# Fitting a minibinder to the molybdopterin synthase catalytic subunit

The site on this bacterial molybdopterin synthase catalytic subunit poses a mixed chemical problem. Exposed aromatic rings and strand backbone lie among acidic and basic side chains, so a binder has to cover greasy surface while leaving the neighboring polar groups with partners.

Target sequence: MYLTKEKINLDEILRGFDFGSGKNGSVIIFTGIVRGDEVKSGEFVESIFYDAYEQMAEREIEKIKNEARSKFPIDGILIRHRIGNVGVGEISFVVVVSSAHREEGFRAIQFIIDEVKSKVPIWKKEILSNGKTIWR

Starting binder, 73 residues: DEEVLLELDLDELYYVNEKGAEIFARAIKDGDKILYHIAYYVEEDGKVTLRQSVVESKDEARKAVAEALKEIN

Every structure and binding outcome here is computed, with nothing measured at the bench. Each round modifies the working design, meaning the best binder so far, and is compared with it.

## Round 1: histidine 37 to isoleucine, tyrosine 41 to valine, glutamine 52 to leucine, valine 54 to leucine

On the binder's third strand, His37 rests against target Asp51, Trp123 and Trp135, while Tyr41 contacts target Glu60 and Lys119, hydrogen-bonding to the lysine's backbone. On its fourth, Gln52 hydrogen-bonds to the backbone of target Ile122 and touches Trp123, and Val54 meets both tryptophans.

With these substitutions in place, predicted binding is weaker than for the working design. No reliable pose emerges. Aliphatic side chains cannot supply the old hydrogen bonds, which may contribute, and the set is dropped.

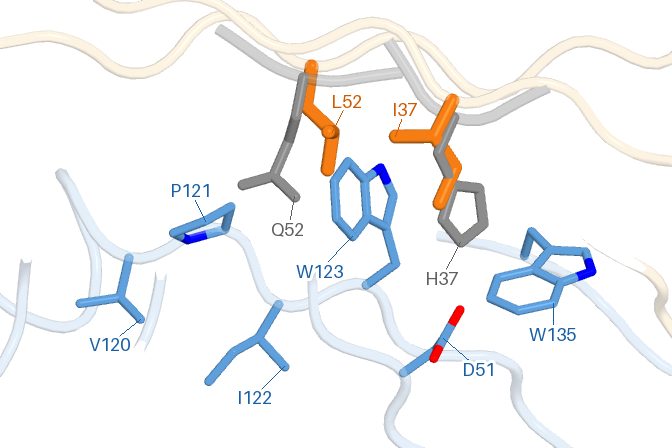
Histidine 37 to isoleucine and glutamine 52 to leucine, overlaid on the earlier pose near target Asp51, Ile122, Trp123 and Trp135, with old side chains gray, new ones orange and target residues blue. Throughout, dashed lines are the polar contacts of just the one model drawn; only those that persist from model to model count as bonds in the text.

## Round 2: phenylalanine 24 to tryptophan, leucine 35 to arginine, alanine 39 to serine, leucine 50 to serine

Binder Phe24, on the second strand, covers target Tyr53 and Met56. Leu35 leans on target Trp135 and Ala39 on Trp123. Leu50 pairs backbones with target Ser118 and lies against Lys119, Val120 and Pro121.

If these changes were made, binding would probably be compromised. The complex cannot be modelled confidently. Swapping nonpolar contacts for polar groups is a plausible cause, though no single substitution can be blamed. None is kept.

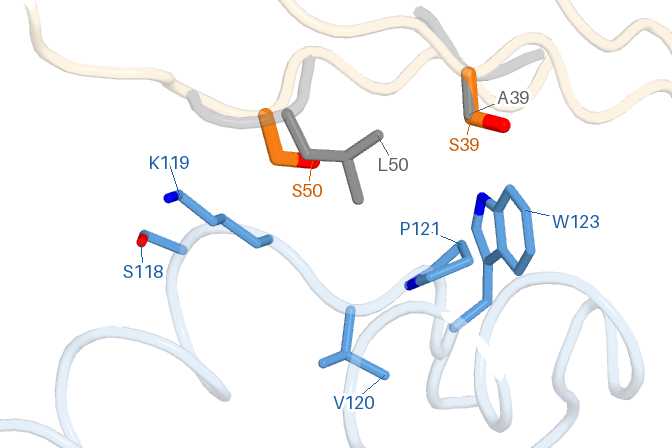
Leucine 50 to serine and alanine 39 to serine, overlaid on the earlier pose beside target Ser118, Lys119, Pro121 and Trp123.

## Round 3: aspartate 30 to isoleucine

Binder Asp30, on the second strand, forms a salt bridge with target Lys125 and a hydrogen bond with Trp135.

The variant's predicted engagement with the target fades, and its placement becomes uncertain. Isoleucine can neither balance the lysine's charge nor accept a hydrogen bond, so the carboxylate probably matters. Asp30 stays.

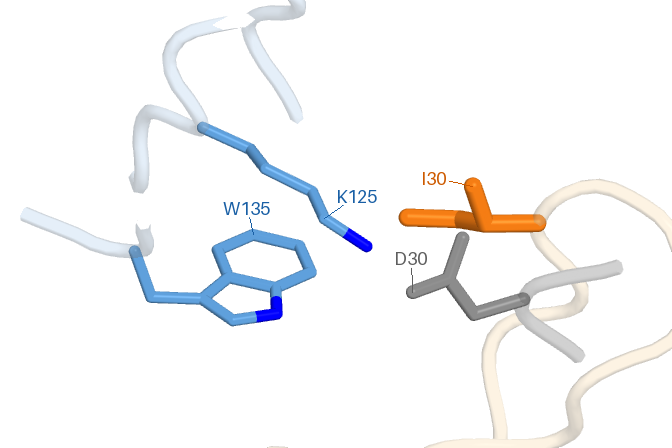
Aspartate 30 to isoleucine, with target Lys125 and Trp135.

## Round 4: histidine 37 to glutamine

Binder His37 sits against target Asp51, Trp123 and Trp135 without a hydrogen bond to them.

With glutamine, the modelled association improves greatly. Gln37 gives up Trp135, keeps Trp123 and hydrogen-bonds to Asp51. Its flexible amide likely reaches the carboxylate in a way the rigid ring does not. This becomes the working design.

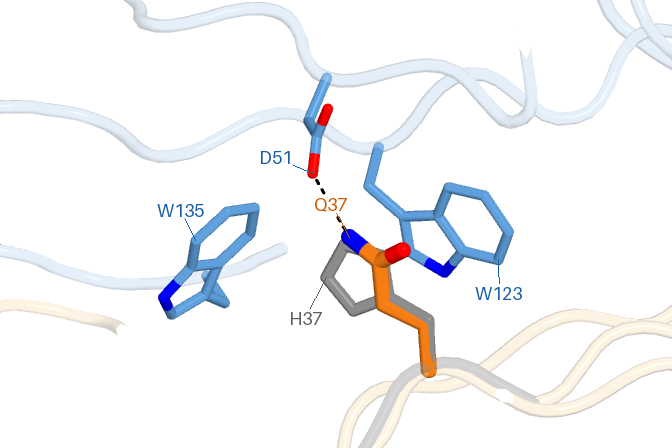
Histidine 37 to glutamine, among target Asp51, Trp123 and Trp135.

## Round 5: leucine 35 to phenylalanine

Binder Leu35, on the third strand, lies against target Trp135.

Predicted binding stays put. Phe35 touches the same tryptophan, while binder Asp30 shifts its packing from Trp135 to Lys125. An aromatic ring apparently offers no advantage over leucine here, and the working design is unchanged.

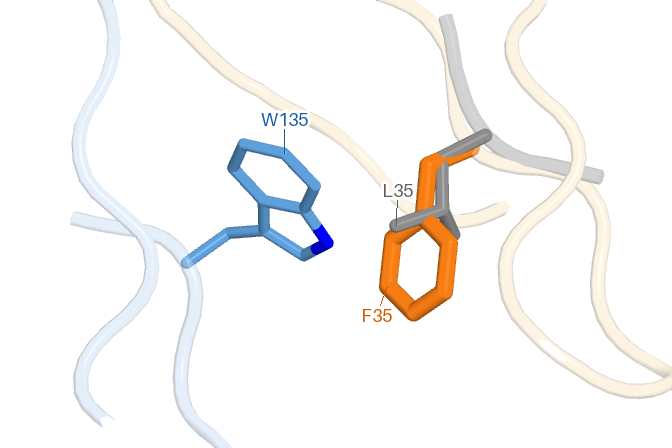
Leucine 35 to phenylalanine, beside target Trp135.

## Round 6: valine 54 to leucine

Binder Val54 contacts both Trp123 and Trp135 of the target.

This substitution, tested alone, impairs predicted binding. Leu54 reaches the same rings, and binder Arg26 gains contact with target Tyr53, so the contacts do not explain the decline. Valine's compact shape and preference for strands may suit the position better. Val54 remains.

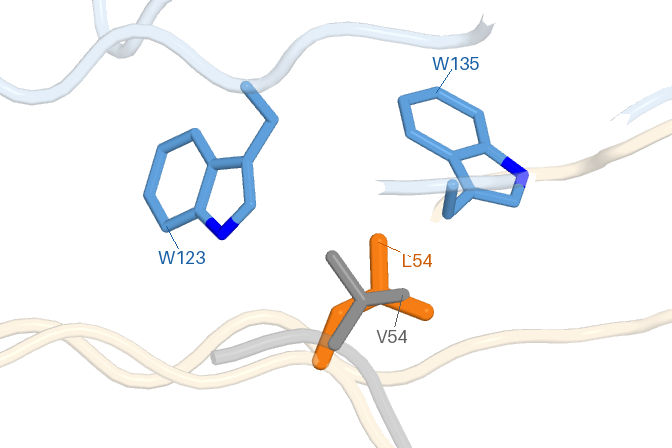
Valine 54 to leucine, against target Trp123 and Trp135.

## Round 7: phenylalanine 24 to valine, glutamate 44 to aspartate

In the working design, Phe24 touches target Tyr53, Met56 and Pro121. Glu44, on the third strand, has no consistent target contact.

With this pair in place, binding is predicted to be stronger. Val24 retains Tyr53 and Met56 but leaves Pro121, Asp44 makes no lasting contact, and binder Arg26 now rests on Tyr53. The smaller side chain may let the strand settle closer, although the two effects cannot be separated. Both carry forward.

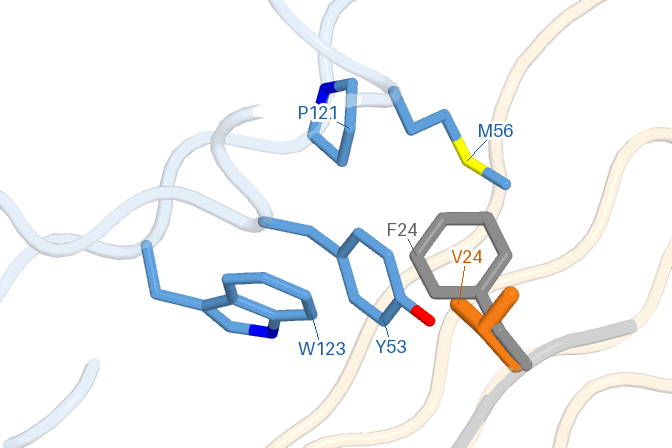
Phenylalanine 24 to valine, near target Tyr53, Met56, Pro121 and Trp123.

## Round 8: isoleucine 38 to valine, serine 53 to valine

Binder Ile38 only grazes target Trp123, whereas binder Ser53 hydrogen-bonds to it through the backbone.

Making both changes would probably compromise binding severely. Val38 and Val53 merely brush Trp123, the hydrogen bond disappears, and binder Leu50 loses target Val120. A branched side chain at 53 may displace the backbone, but this is not tested alone. The pair is discarded.

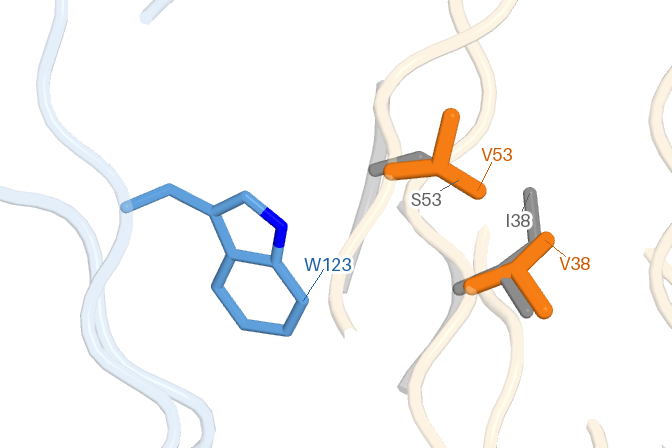
Serine 53 to valine and isoleucine 38 to valine, beside target Trp123.

## Round 9: valine 16 to glutamate, leucine 35 to valine, isoleucine 38 to tryptophan, serine 53 to glycine

Binder Val16, on the first strand, has no regular target partner. Leu35 contacts target Trp135, Ile38 skims Trp123, and Ser53 makes its backbone hydrogen bond to Trp123.

This variant's engagement with the target likely intensifies. Val35 keeps Trp135, Gly53 preserves the hydrogen bond, and the backbone of Trp38 now bonds to Trp123 too. Glu16 stays out of steady contact. Packing is lost between binder Ile28 and Trp135, Ala39 and Trp123, and Leu50 and Val120. Better backbone positioning may outweigh those losses, but the credit belongs to the set, which becomes the working design.

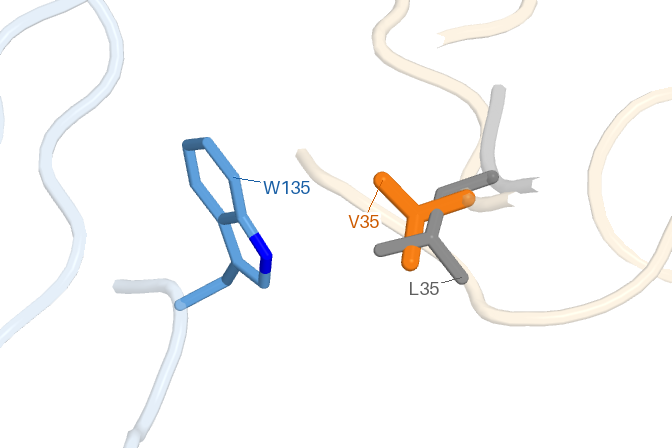
Leucine 35 to valine, next to target Trp135.

## Round 10: valine 24 to glutamine, aspartate 30 to leucine, tryptophan 38 to leucine, threonine 49 to tyrosine

Binder Val24 covers target Tyr53 and Met56, Asp30 engages Lys125 and Trp135, Trp38 bonds through its backbone to Trp123, and Thr49 lightly touches Ser118.

With these changes, the predicted association deteriorates sharply, leaving no trustworthy pose. Losing the carboxylate at 30 echoes round 3, and an amide at 24 may fit its nonpolar patch poorly. All are set aside.

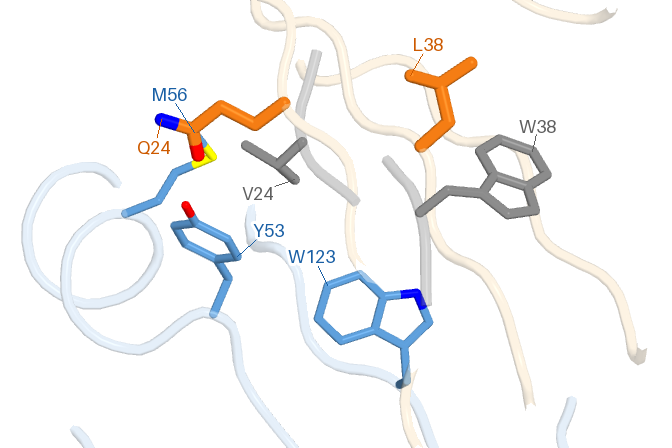
Valine 24 to glutamine and tryptophan 38 to leucine, overlaid on the earlier pose near target Tyr53, Met56 and Trp123.

## Round 11: leucine 5 to glutamate, valine 24 to phenylalanine, valine 48 to threonine, glutamine 52 to lysine

Binder Leu5, in the first helix, has no steady target contact. Val24 sits on target Tyr53 and Met56, Val48 grazes Lys119, and Gln52 bonds to the Ile122 backbone while touching Trp123.

Computed binding goes down. Phe24 trades Met56 for Trp123, and Lys52 touches Ile122 and Trp123 without the hydrogen bond. Thr48 brushes Ser118 and Lys119, and Glu5 finds no partner. Binder Ile28 and Ala39 regain their tryptophan contacts, but Arg26 leaves Tyr53 and Trp38 loses its backbone bond. The extra packing seems a poor exchange for hydrogen bonds, and the working design stands.

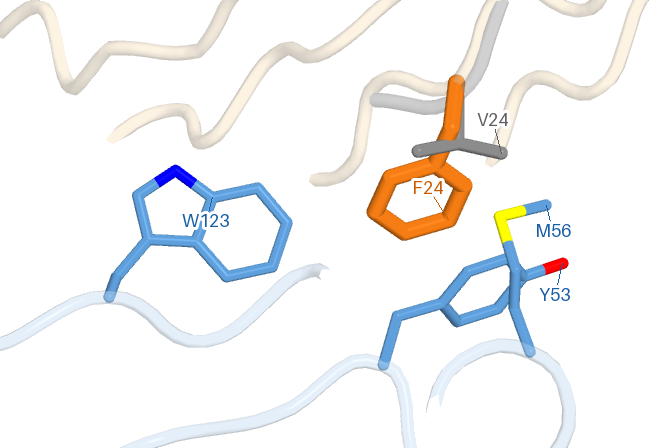
Valine 24 to phenylalanine, with target Tyr53, Met56 and Trp123.

## Round 12: valine 35 to phenylalanine, glutamine 37 to phenylalanine, tyrosine 41 to tryptophan, leucine 50 to methionine

Binder Val35 touches target Trp135, and Gln37 bonds to Asp51 beside Trp123. Tyr41 spans target Met56, Glu60 and Lys119, while Leu50 pairs with the Ser118 backbone and contacts Lys119 and Pro121.

This combination greatly impairs predicted binding. Phe35 keeps Trp135, and Phe37 reaches both tryptophans but cannot bond to Asp51. Trp41 retains Met56 and the Lys119 backbone bond, trading Glu60 for Pro121. Met50 adds Val120 but loses the Ser118 pairing, and binder Trp38 and Gly53 lose their bonds to Trp123. The added bulk plausibly holds the backbones apart. Nothing is retained.

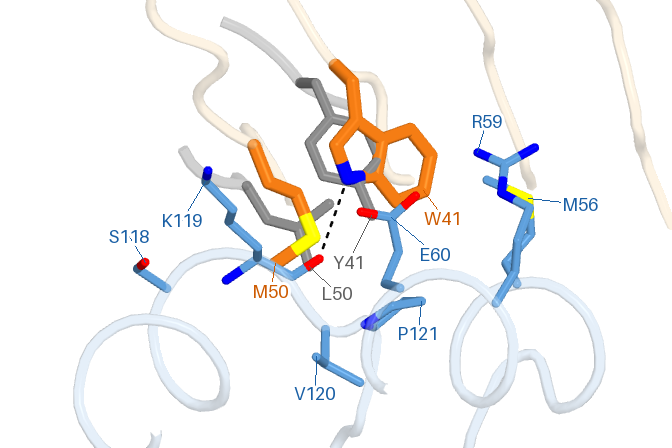
Tyrosine 41 to tryptophan and leucine 50 to methionine, near target Met56, Glu60, Ser118, Lys119 and Pro121.

## Round 13: threonine 49 to valine

Binder Thr49, on the fourth strand, makes only glancing contact with target Ser118.

With valine in place, predicted binding is about the same. The similarly shaped Val49 grazes Ser118 too, suggesting that the hydroxyl contributes little. The working design keeps threonine.

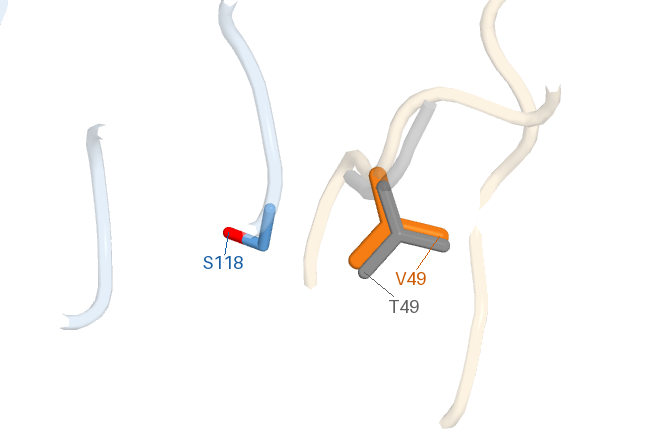
Threonine 49 to valine, beside target Ser118.

## Round 14: leucine 6 to phenylalanine

Binder Leu6 lies in the first helix, without a persistent target contact.

If it became phenylalanine, binding would probably suffer badly. Phe6 has no steady target contact either, while binder Glu12 gains a hydrogen bond to target Tyr53 and Ile28 touches Trp135. These gains do not account for the result, which might reflect disturbed packing within the binder. Leu6 stays.

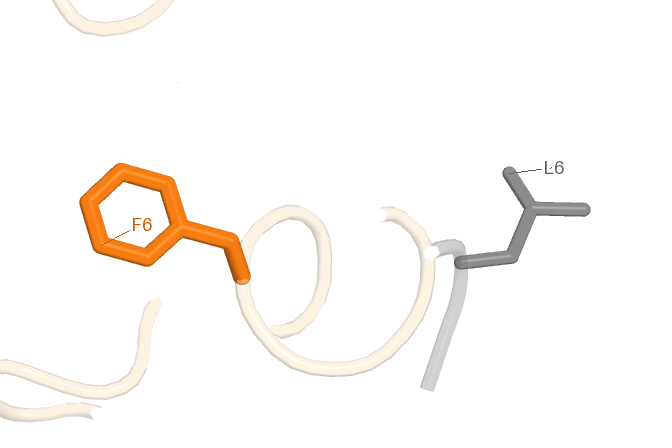
Leucine 6 to phenylalanine, with the old binder overlaid on the new pose and no target residue close enough to draw.

## Round 15: arginine 26 to leucine, alanine 39 to phenylalanine, threonine 49 to arginine, glutamine 52 to alanine

Binder Arg26 forms a salt bridge with target Asp51, bonds to the Ala52 backbone and rests on Tyr53. Ala39 skims target Trp123, Thr49 skims Ser118, and Gln52 engages Ile122 and Trp123.

The variant's engagement likely fades drastically, and no dependable pose is found. Leucine and alanine cannot reproduce the polar contacts at 26 and 52, and Phe39 could crowd Trp123. The individual effects are unresolved, and the set is dropped.

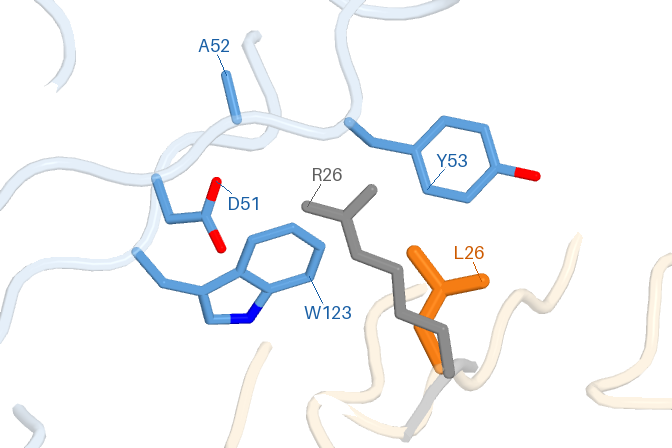
Arginine 26 to leucine, overlaid on the earlier pose near target Asp51, Ala52, Tyr53 and Trp123.

## Round 16: arginine 26 to tyrosine, glutamine 37 to alanine, leucine 50 to glutamine, glycine 53 to tryptophan

Binder Arg26 and Gln37 both engage target Asp51. Leu50 lies along target Ser118, Lys119 and Pro121, and the Gly53 backbone bonds to Trp123.

With these substitutions, the modelled association deteriorates steeply, and the binder cannot be placed with confidence. Asp51 is stripped of its partners and a large ring replaces glycine, either of which could be responsible. None carries forward.

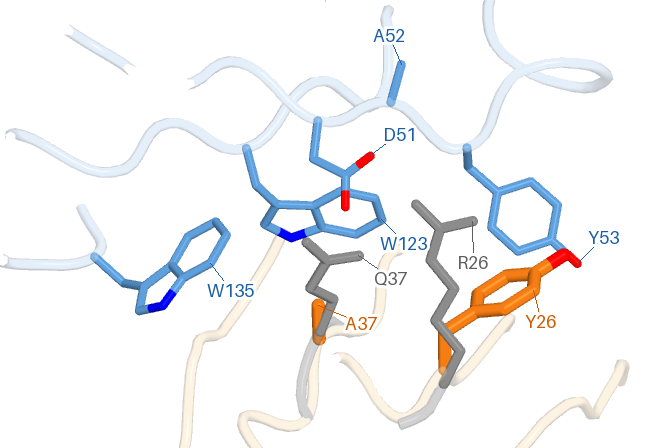
Arginine 26 to tyrosine and glutamine 37 to alanine, overlaid on the earlier pose around target Asp51, Tyr53, Trp123 and Trp135.

## What the target asks of a binder

The best design overall comes from round 9 and includes the substitutions from rounds 4 and 7. It is predicted to bind far better than the starting binder, with a confidently modelled interface.

Final sequence: DEEVLLELDLDELYYENEKGAEIVARAIKDGDKIVYQWAYYVEDDGKVTLRQGVVESKDEARKAVAEALKEIN

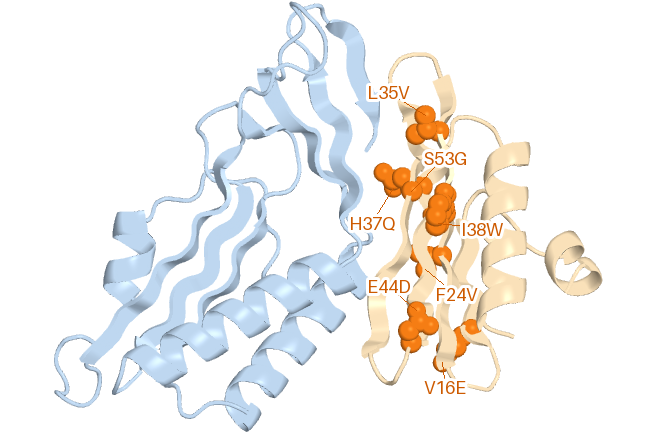
The final complex, with the target pale blue, the binder pale orange and side chains that differ from the start as orange spheres.

The predictions favor polar partners for the target's charges. Binder Arg26 and Gln37 meet target Asp51, Asp30 meets Lys125 and Trp135, and Glu22 pairs with Arg59, although it also lies near the like-charged Glu60. Single substitutions give the clearest support to an amide at 37 and a carboxylate at 30.

They also favor modest nonpolar side chains: binder Val24 on target Tyr53 and Met56, Val35 on Trp135, Val54 across Trp123 and Trp135, and Leu50 against Lys119 and Pro121. Binder Tyr14 and Tyr41 add cover over Met56. Hydrogen bonds involving backbone appear to set the alignment, linking binder Tyr41, Leu50 and Gln52 to target Lys119, Ser118 and Ile122, respectively, and Trp38 and Gly53 to Trp123.

On this computed evidence, keep position 53 small, and avoid replacing polar anchors with hydrophobic groups, enlarging Val54, or putting phenylalanine at binder position 6.